# Fitting a minibinder to a DUF309 protein

A tryptophan, with its broad, flat ring, was the most distinctive residue of the site studied here. It belonged to a mostly helical surface of the target, a DUF309 domain-containing protein from Paenibacillus. The binder was a miniprotein of 77 residues.

Target sequence: MRSAYPEAYVRFLAHYQGDRDFFECHELLEEYWKEHPDSPYRDAWVGLIQAAVGMYHYRRGNTAGAVKSFEGSLRRSSPERLGALGIDAELWLERLTETLRAARAGEPYKDVDLPVADAALEAEARAACEALGAKWGDPSRMEDPELLHRHARRDRSGVIEARRQAYEARRAGR

Starting binder sequence: NEEEKEFKEILPEIVEELKDNGYSSETIQRIAKIFTKVFAPYGELSELIVYESLEDAGFPREEINILIFDVLGDFLD

Backbone model:
Amino acid sequence: MRSAYPEAYVRFLAHYQGDRDFFECHELLEEYWKEHPDSPYRDAWVGLIQAAVGMYHYRRGNTAGAVKSFEGSLRRSSPERLGALGIDAELWLERLTETLRAARAGEPYKDVDLPVADAALEAEARAACEALGAKWGDPSRMEDPELLHRHARRDRSGVIEARRQAYEARRAGR
Amino acid sequence: NEEEKEFKEILPEIVEELKDNGYSSETIQRIAKIFTKVFAPYGELSELIVYESLEDAGFPREEINILIFDVLGDFLD
Repeated sequence: MRSAYPEAYVRFLAHYQGDRDFFECHELLEEYWKEHPDSPYRDAWVGLIQAAVGMYHYRRGNTAGAVKSFEGSLRRSSPERLGALGIDAELWLERLTETLRAARAGEPYKDVDLPVADAALEAEARAACEALGAKWGDPSRMEDPELLHRHARRDRSGVIEARRQAYEARRAGR
Repeated sequence: NEEEKEFKEILPEIVEELKDNGYSSETIQRIAKIFTKVFAPYGELSELIVYESLEDAGFPREEINILIFDVLGDFLD
């Protein structure tokens, strides 16, 4: 029996609700979004990615980035598309709206769960979460610098050098 | 900080790449302004956040696809 949902989306949910790895949430679904430019859910993917990016920044203390991301998520979040993706759209939009309010008010970060309404989707996401070695619904590990500051702590020397070399090669070929 | 130093180094290269691809000075200025506004709150030029910001600024989807995937992909995170 085939899953009705893309594997990248199931893995997004597993990271979002399991190990709270919001950076990985962003990476997985962004890659899928790039590979599927004609998806009827294109705006919904953007909205979900922006919610994860918002949570990432809020948790790490970047309130300005969080607010901007949550605003973008709400602009891209159609109740009809969210419902088709197995989400309790009304509850999720209510939670996002309150999270944006809290971030604007300077309130401390707290985890906000994504309400999965489709039991089959939840079962798939829970299984993917278990395969990660994570526990569905666990709170953010707020003492883990790799989780909180992934993009700032990754070794960027290879990325910076590769970017510089690719750019120089293109200019040389002109 | 390191992120700001990197951004100050790549923005002129983005501008030059846009010139090389035939973009007008007016359009380049608009894009550079948007990229600066994206960078300021995030500390990076996330491909998706850049995409969303260009769309919100009124760039049509087809033009954004060219910008992101054909012209500037090497500069985005």

All structures and outcomes below came from a prediction model rather than from measurement, and real binding may differ. Every mutation was made in the binder, and each candidate was built from the running best and compared with it.

## 1. E47->K, E55->G and L76->E

When E47->K and E55->G in helix 3 were introduced with L76->E in the tail, the predicted complex was weaker. Neither this candidate nor the starting design could be placed reliably on the target, so no contacts explained the difference. The starting design remained the running best.

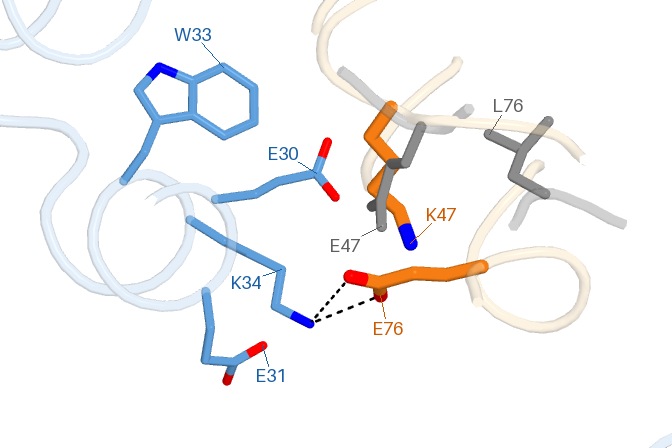
E47->K and L76->E with target E30, E31, W33 and K34, showing old side chains in gray, new ones in orange and target residues in blue. Only one of the repeated predictions is pictured each time, with dashes for its possible hydrogen bonds; the text counts only contacts that most of the models share.

## 2. E3->K, P41->I and D56->E

Together, E3->K, P41->I and D56->E seemed to leave predicted affinity higher. The binder now took up a definite position, with the backbone of I41, in helix 2, hydrogen-bonded to target N62. In helix 1, K3 lay near the similarly charged target R156, while E56 in helix 3 found no lasting partner. Replacing proline, which lacks an amide hydrogen, may have steadied helix 2, but no mutation was tested separately. All three were kept.

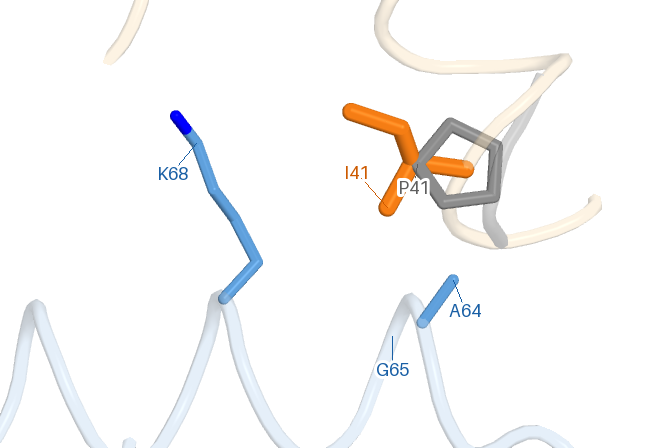
P41->I with target A64, G65 and K68.

## 3. Y51->H and F75->L

The candidate carrying Y51->H and F75->L might well, by prediction, bind more tightly than the running best. In helix 3, histidine lay against the target's tryptophan, W33, as tyrosine had. In the tail, leucine grazed target Y167 as well as R163 and R170, which phenylalanine had already brushed. Such similar contacts did little to explain the gain. Both mutations were carried forward.

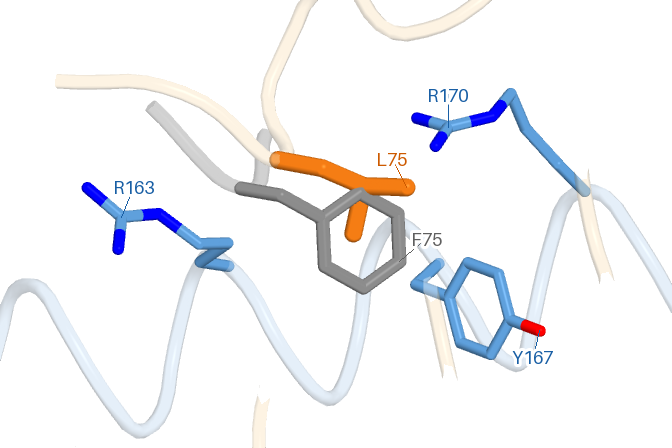
F75->L with target R163, Y167 and R170.

## 4. L72->V

When L72->V was introduced in helix 4, the modelled complex was about as tight as before. Neither side chain kept in contact with the target, which probably made the smaller one easy to accommodate. A new backbone hydrogen bond from binder L76 to target R163 brought no evident benefit, and leucine stayed.

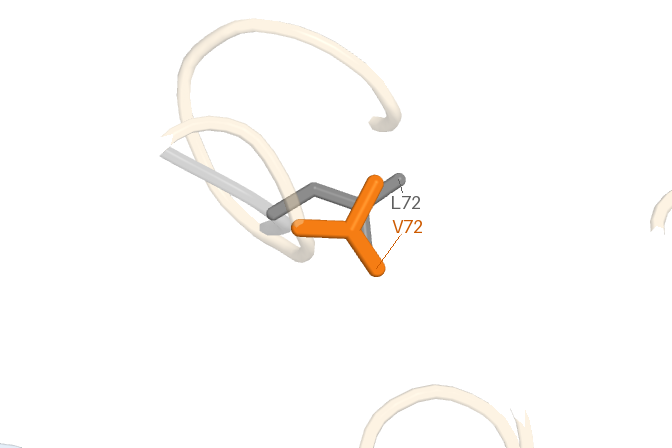
L72->V, with no target residue near enough to be drawn.

## 5. E6->A, E13->R and D74->K

The combination of E6->A, E13->R and D74->K appeared to leave computed affinity far lower. In helix 1, E6 had formed salt bridges with target R156 and R163 and touched I160, while E13 had rested on target Y167. In the tail, D74 had paired with target R170 and made a backbone hydrogen bond to R163. The candidate had no dependable placement and was dropped. Removing three acids and adding two bases plausibly set the binder against this arginine-rich stretch.

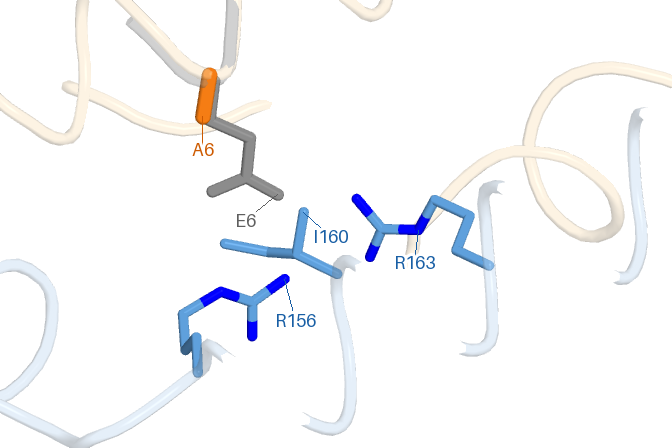
E6->A, laid onto the earlier design's pose, with target R156, I160 and R163.

## 6. E13->F, Y42->N and H51->L

With E13->F, Y42->N and H51->L, the candidate was expected to bind far less tightly than the running best. The ring of Y42, in helix 2, had nestled among target V53, H57, G65 and K68, while E13 and H51 had met target Y167 and W33, respectively. No convincing arrangement survived. Small, polar asparagine seemed a poor substitute for that ring, although either accompanying mutation could have contributed. None was kept.

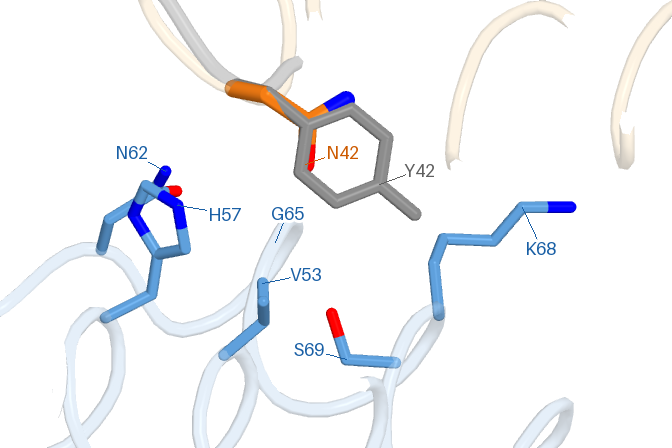
Y42->N, laid onto the earlier design's pose, with target V53, H57, N62, G65, K68 and S69.

## 7. E13->L

When E13->L was introduced, the predicted complex was tighter. Glutamate had leaned on target Y167, whereas leucine lay against target R164. An arginine offers a hydrocarbon stalk as well as a charged tip, and leucine may have suited that stalk. Binder E16 took over target Y167, with both packing and a hydrogen bond. The gain came despite the loss of two links to target R163, a salt bridge from E6 and a backbone hydrogen bond from D74. This candidate became the running best.

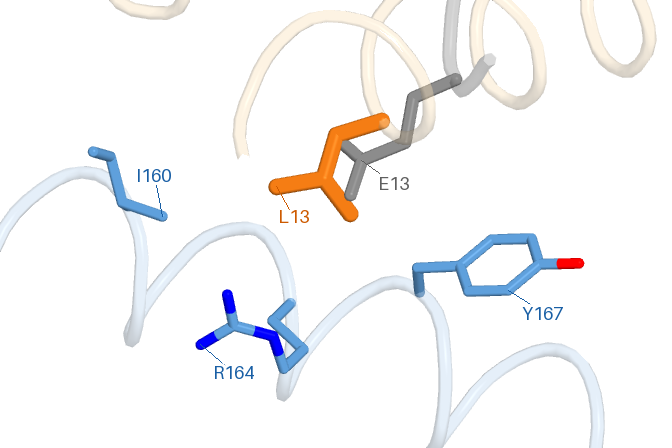
E13->L with target I160, R164 and Y167.

## 8. L13->W and I49->R

Pairing L13->W with I49->R seemed to leave predicted affinity much lower. L13 had fitted against target R164, and binder I49, in helix 3, had just reached target V53; afterwards the binder's position was uncertain. Tryptophan may have been too bulky, or arginine may have brought a charge onto a nonpolar patch. The two possibilities could not be separated, and both mutations were discarded.

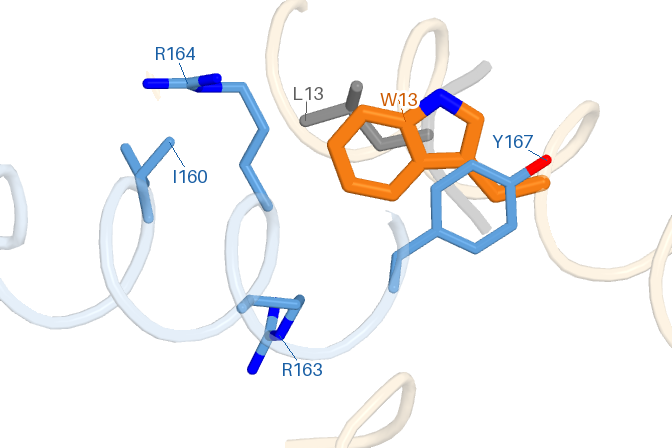
L13->W with target I160, R163, R164 and Y167.

## 9. R61->Q

Taken alone, R61->Q was predicted to make the binder hold far less tightly than the running best. From helix 4, R61 had formed a salt bridge with target D43, despite lying near the positive target R76. With glutamine, the binder could no longer be docked with confidence. A neutral amide can form hydrogen bonds but not an ion pair, so losing the bridge was a likely cause. Arginine was retained.

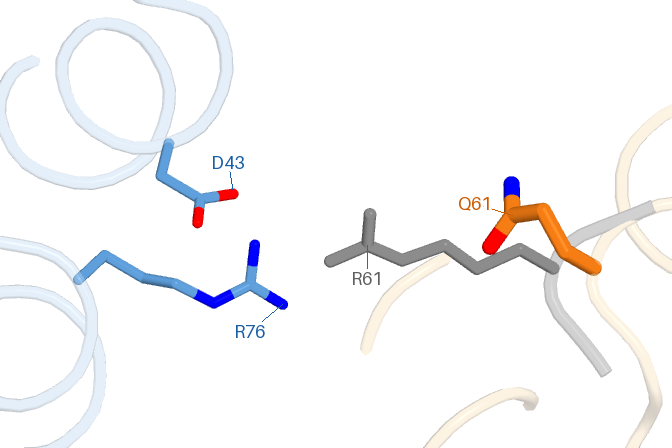
R61->Q with target D43 and R76.

## 10. L48->V

When L48->V was introduced in helix 3, the computed complex was tighter. Valine preserved the backbone hydrogen bond to target E30 and the packing against target E30, W33 and I49, but gave up leucine's contact with target V46. The shorter side chain perhaps sat more comfortably beside the tryptophan, though the contacts alone did not account for the improvement. Valine was carried forward.

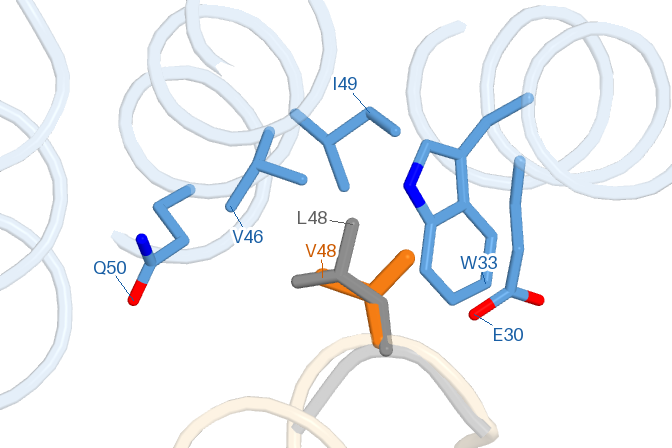
L48->V with target E30, W33, V46, I49 and Q50.

## 11. V48->S and L75->E

V48->S and L75->E together appeared to leave modelled affinity far lower. V48 had covered part of target W33 and I49, while L75 had lain along target R163 and bonded through its backbone to target R156. The candidate found no reliable orientation. Both mutations exchanged nonpolar surface for groups that favor water, which may explain why even an acid offered to nearby arginines did not rescue it. The running best was unchanged.

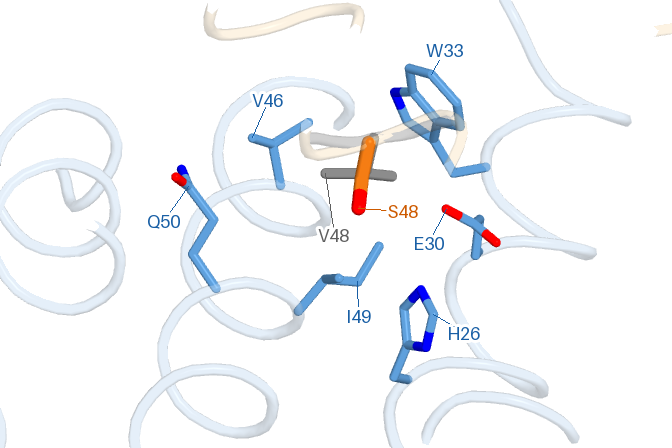
V48->S, laid onto the earlier design's pose, with target H26, E30, W33, V46, I49 and Q50.

## 12. E17->A and D77->L

The candidate with E17->A and D77->L might well, by prediction, bind less tightly than the running best. In helix 1, E17 had formed salt bridges with target R163 and R170; alanine merely brushed target Y167. At the chain's end, D77 had packed and paired with target R156, which leucine scarcely reached. Binder D74 also lost touch with target V159. The missing ion pairs offered the simplest explanation, and both acids stayed.

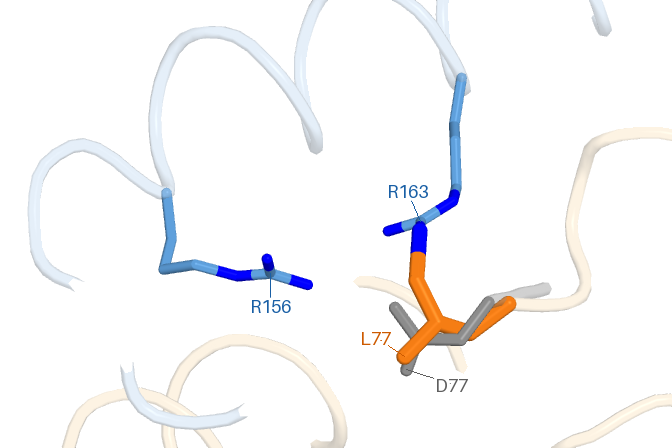
D77->L with target R156 and R163.

## 13. E16->L and Y42->F

When E16->L and Y42->F were introduced, the predicted complex was tighter. In helix 1, L16 still rested on target Y167, though without glutamate's hydrogen bond. F42 kept the ring's contacts with target V53, H57 and G65 and regained one with K68. Elsewhere, binder D20 reached target Y167, and a backbone hydrogen bond formed between V71 and target R163 as one between L75 and target R156 disappeared. Packing may have mattered more than polar groups at the mutated positions, and the pair was adopted.

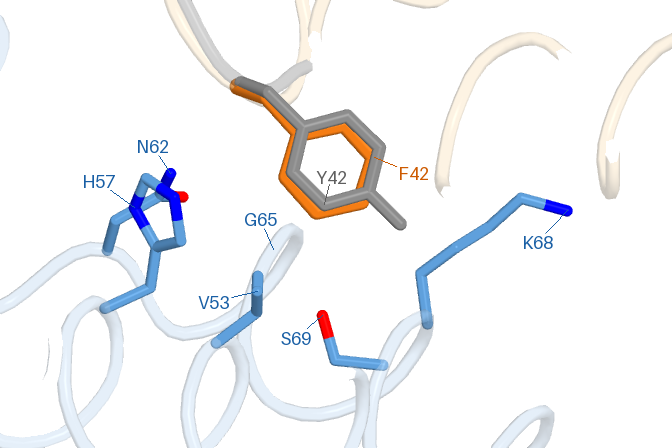
Y42->F with target V53, H57, N62, G65, K68 and S69.

## 14. E2->R, E44->M and N65->D

E2->R, E44->M and N65->D jointly seemed to leave computed affinity higher. In helix 1, where E2 had lacked a steady partner, arginine hydrogen-bonded to the backbone of target R153 and lay against D155. In the loop after helix 2, M44 traded a salt bridge with target R154 for packing against target F23 and H151. In helix 4, D65 turned a glancing contact with target R42 into a salt bridge. Meanwhile, binder E6 exchanged its salt bridge with target R156 for a hydrogen bond to that residue's backbone. Any of the three mutations could have helped, and all were kept.

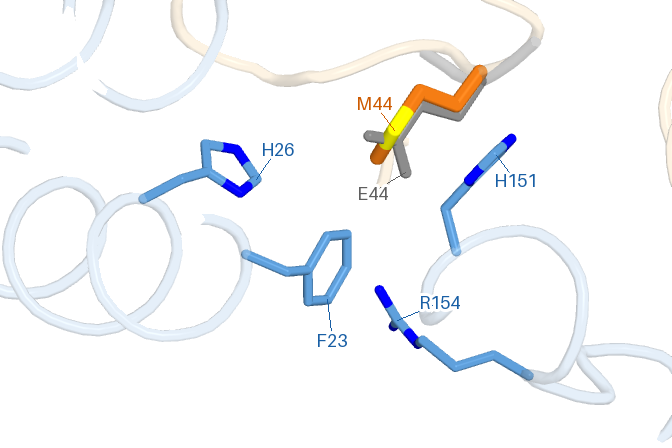
E44->M with target F23, H26, H151 and R154.

## 15. R61->A

Taken alone, R61->A gave a candidate expected to bind less tightly than the running best. Alanine made no lasting contact, so the salt bridge to target D43 vanished, as did the one between binder D65 and target R42. Binder E52 switched its pairing from target R76 to R75. As with glutamine, removing a positive charge near target arginines apparently did not repay the lost bridge, although the penalty was smaller here. R61 remained.

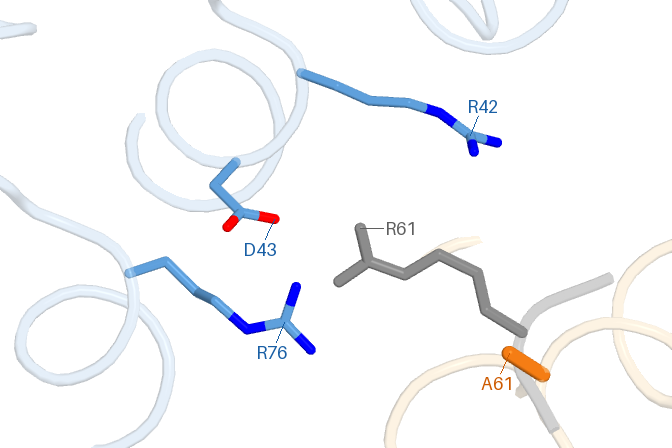
R61->A with target R42, D43 and R76.

## The resulting design

Candidate 14 was the overall best and was predicted to bind far better than the starting design, with a confidently modelled interface. It carried E2->R, E3->K, E13->L, E16->L, P41->I, Y42->F, E44->M, L48->V, Y51->H, D56->E, N65->D and F75->L.

Final binder sequence: NRKEKEFKEILPLIVLELKDNGYSSETIQRIAKIFTKVFAIFGMLSEVIVHESLEEAGFPREEIDILIFDVLGDLLD

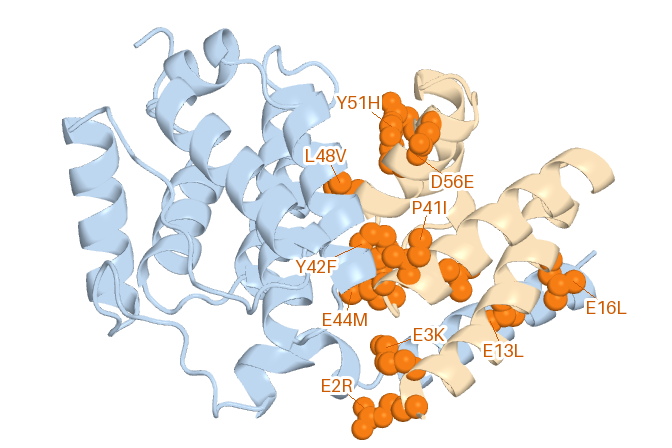
The whole final complex, with the target pale blue, the binder pale orange and side chains that differ from the start as orange spheres.

## What the target asked of a binder

The predictions favored a largely nonpolar center: a compact hydrophobic side chain at binder position 48 against target W33 and I49, an aromatic ring at 42 against target V53 and H57, and methionine at 44 beside target F23. Leucines at 13 and 16 suited target R164 and Y167.

Around this center they favored complementary charges. Binder acids at 6, 17, 20, 74 and 77 faced the target's arginine-rich stretch from R156 to R174, which also hydrogen-bonded to the binder's tail backbone. Acids at 52, 55 and 65 met target R76 and R42, while target D43 called for arginine at 61.

The predictions disfavored neutralizing binder R61, stripping acids that faced target arginines, and placing small polar residues at 42 or 48. Tryptophan at 13 combined with arginine at 49 also fared poorly. Only the preferences at 13, 48 and 61 had support from single mutations; the rest were inferred from grouped mutations and modelled contacts.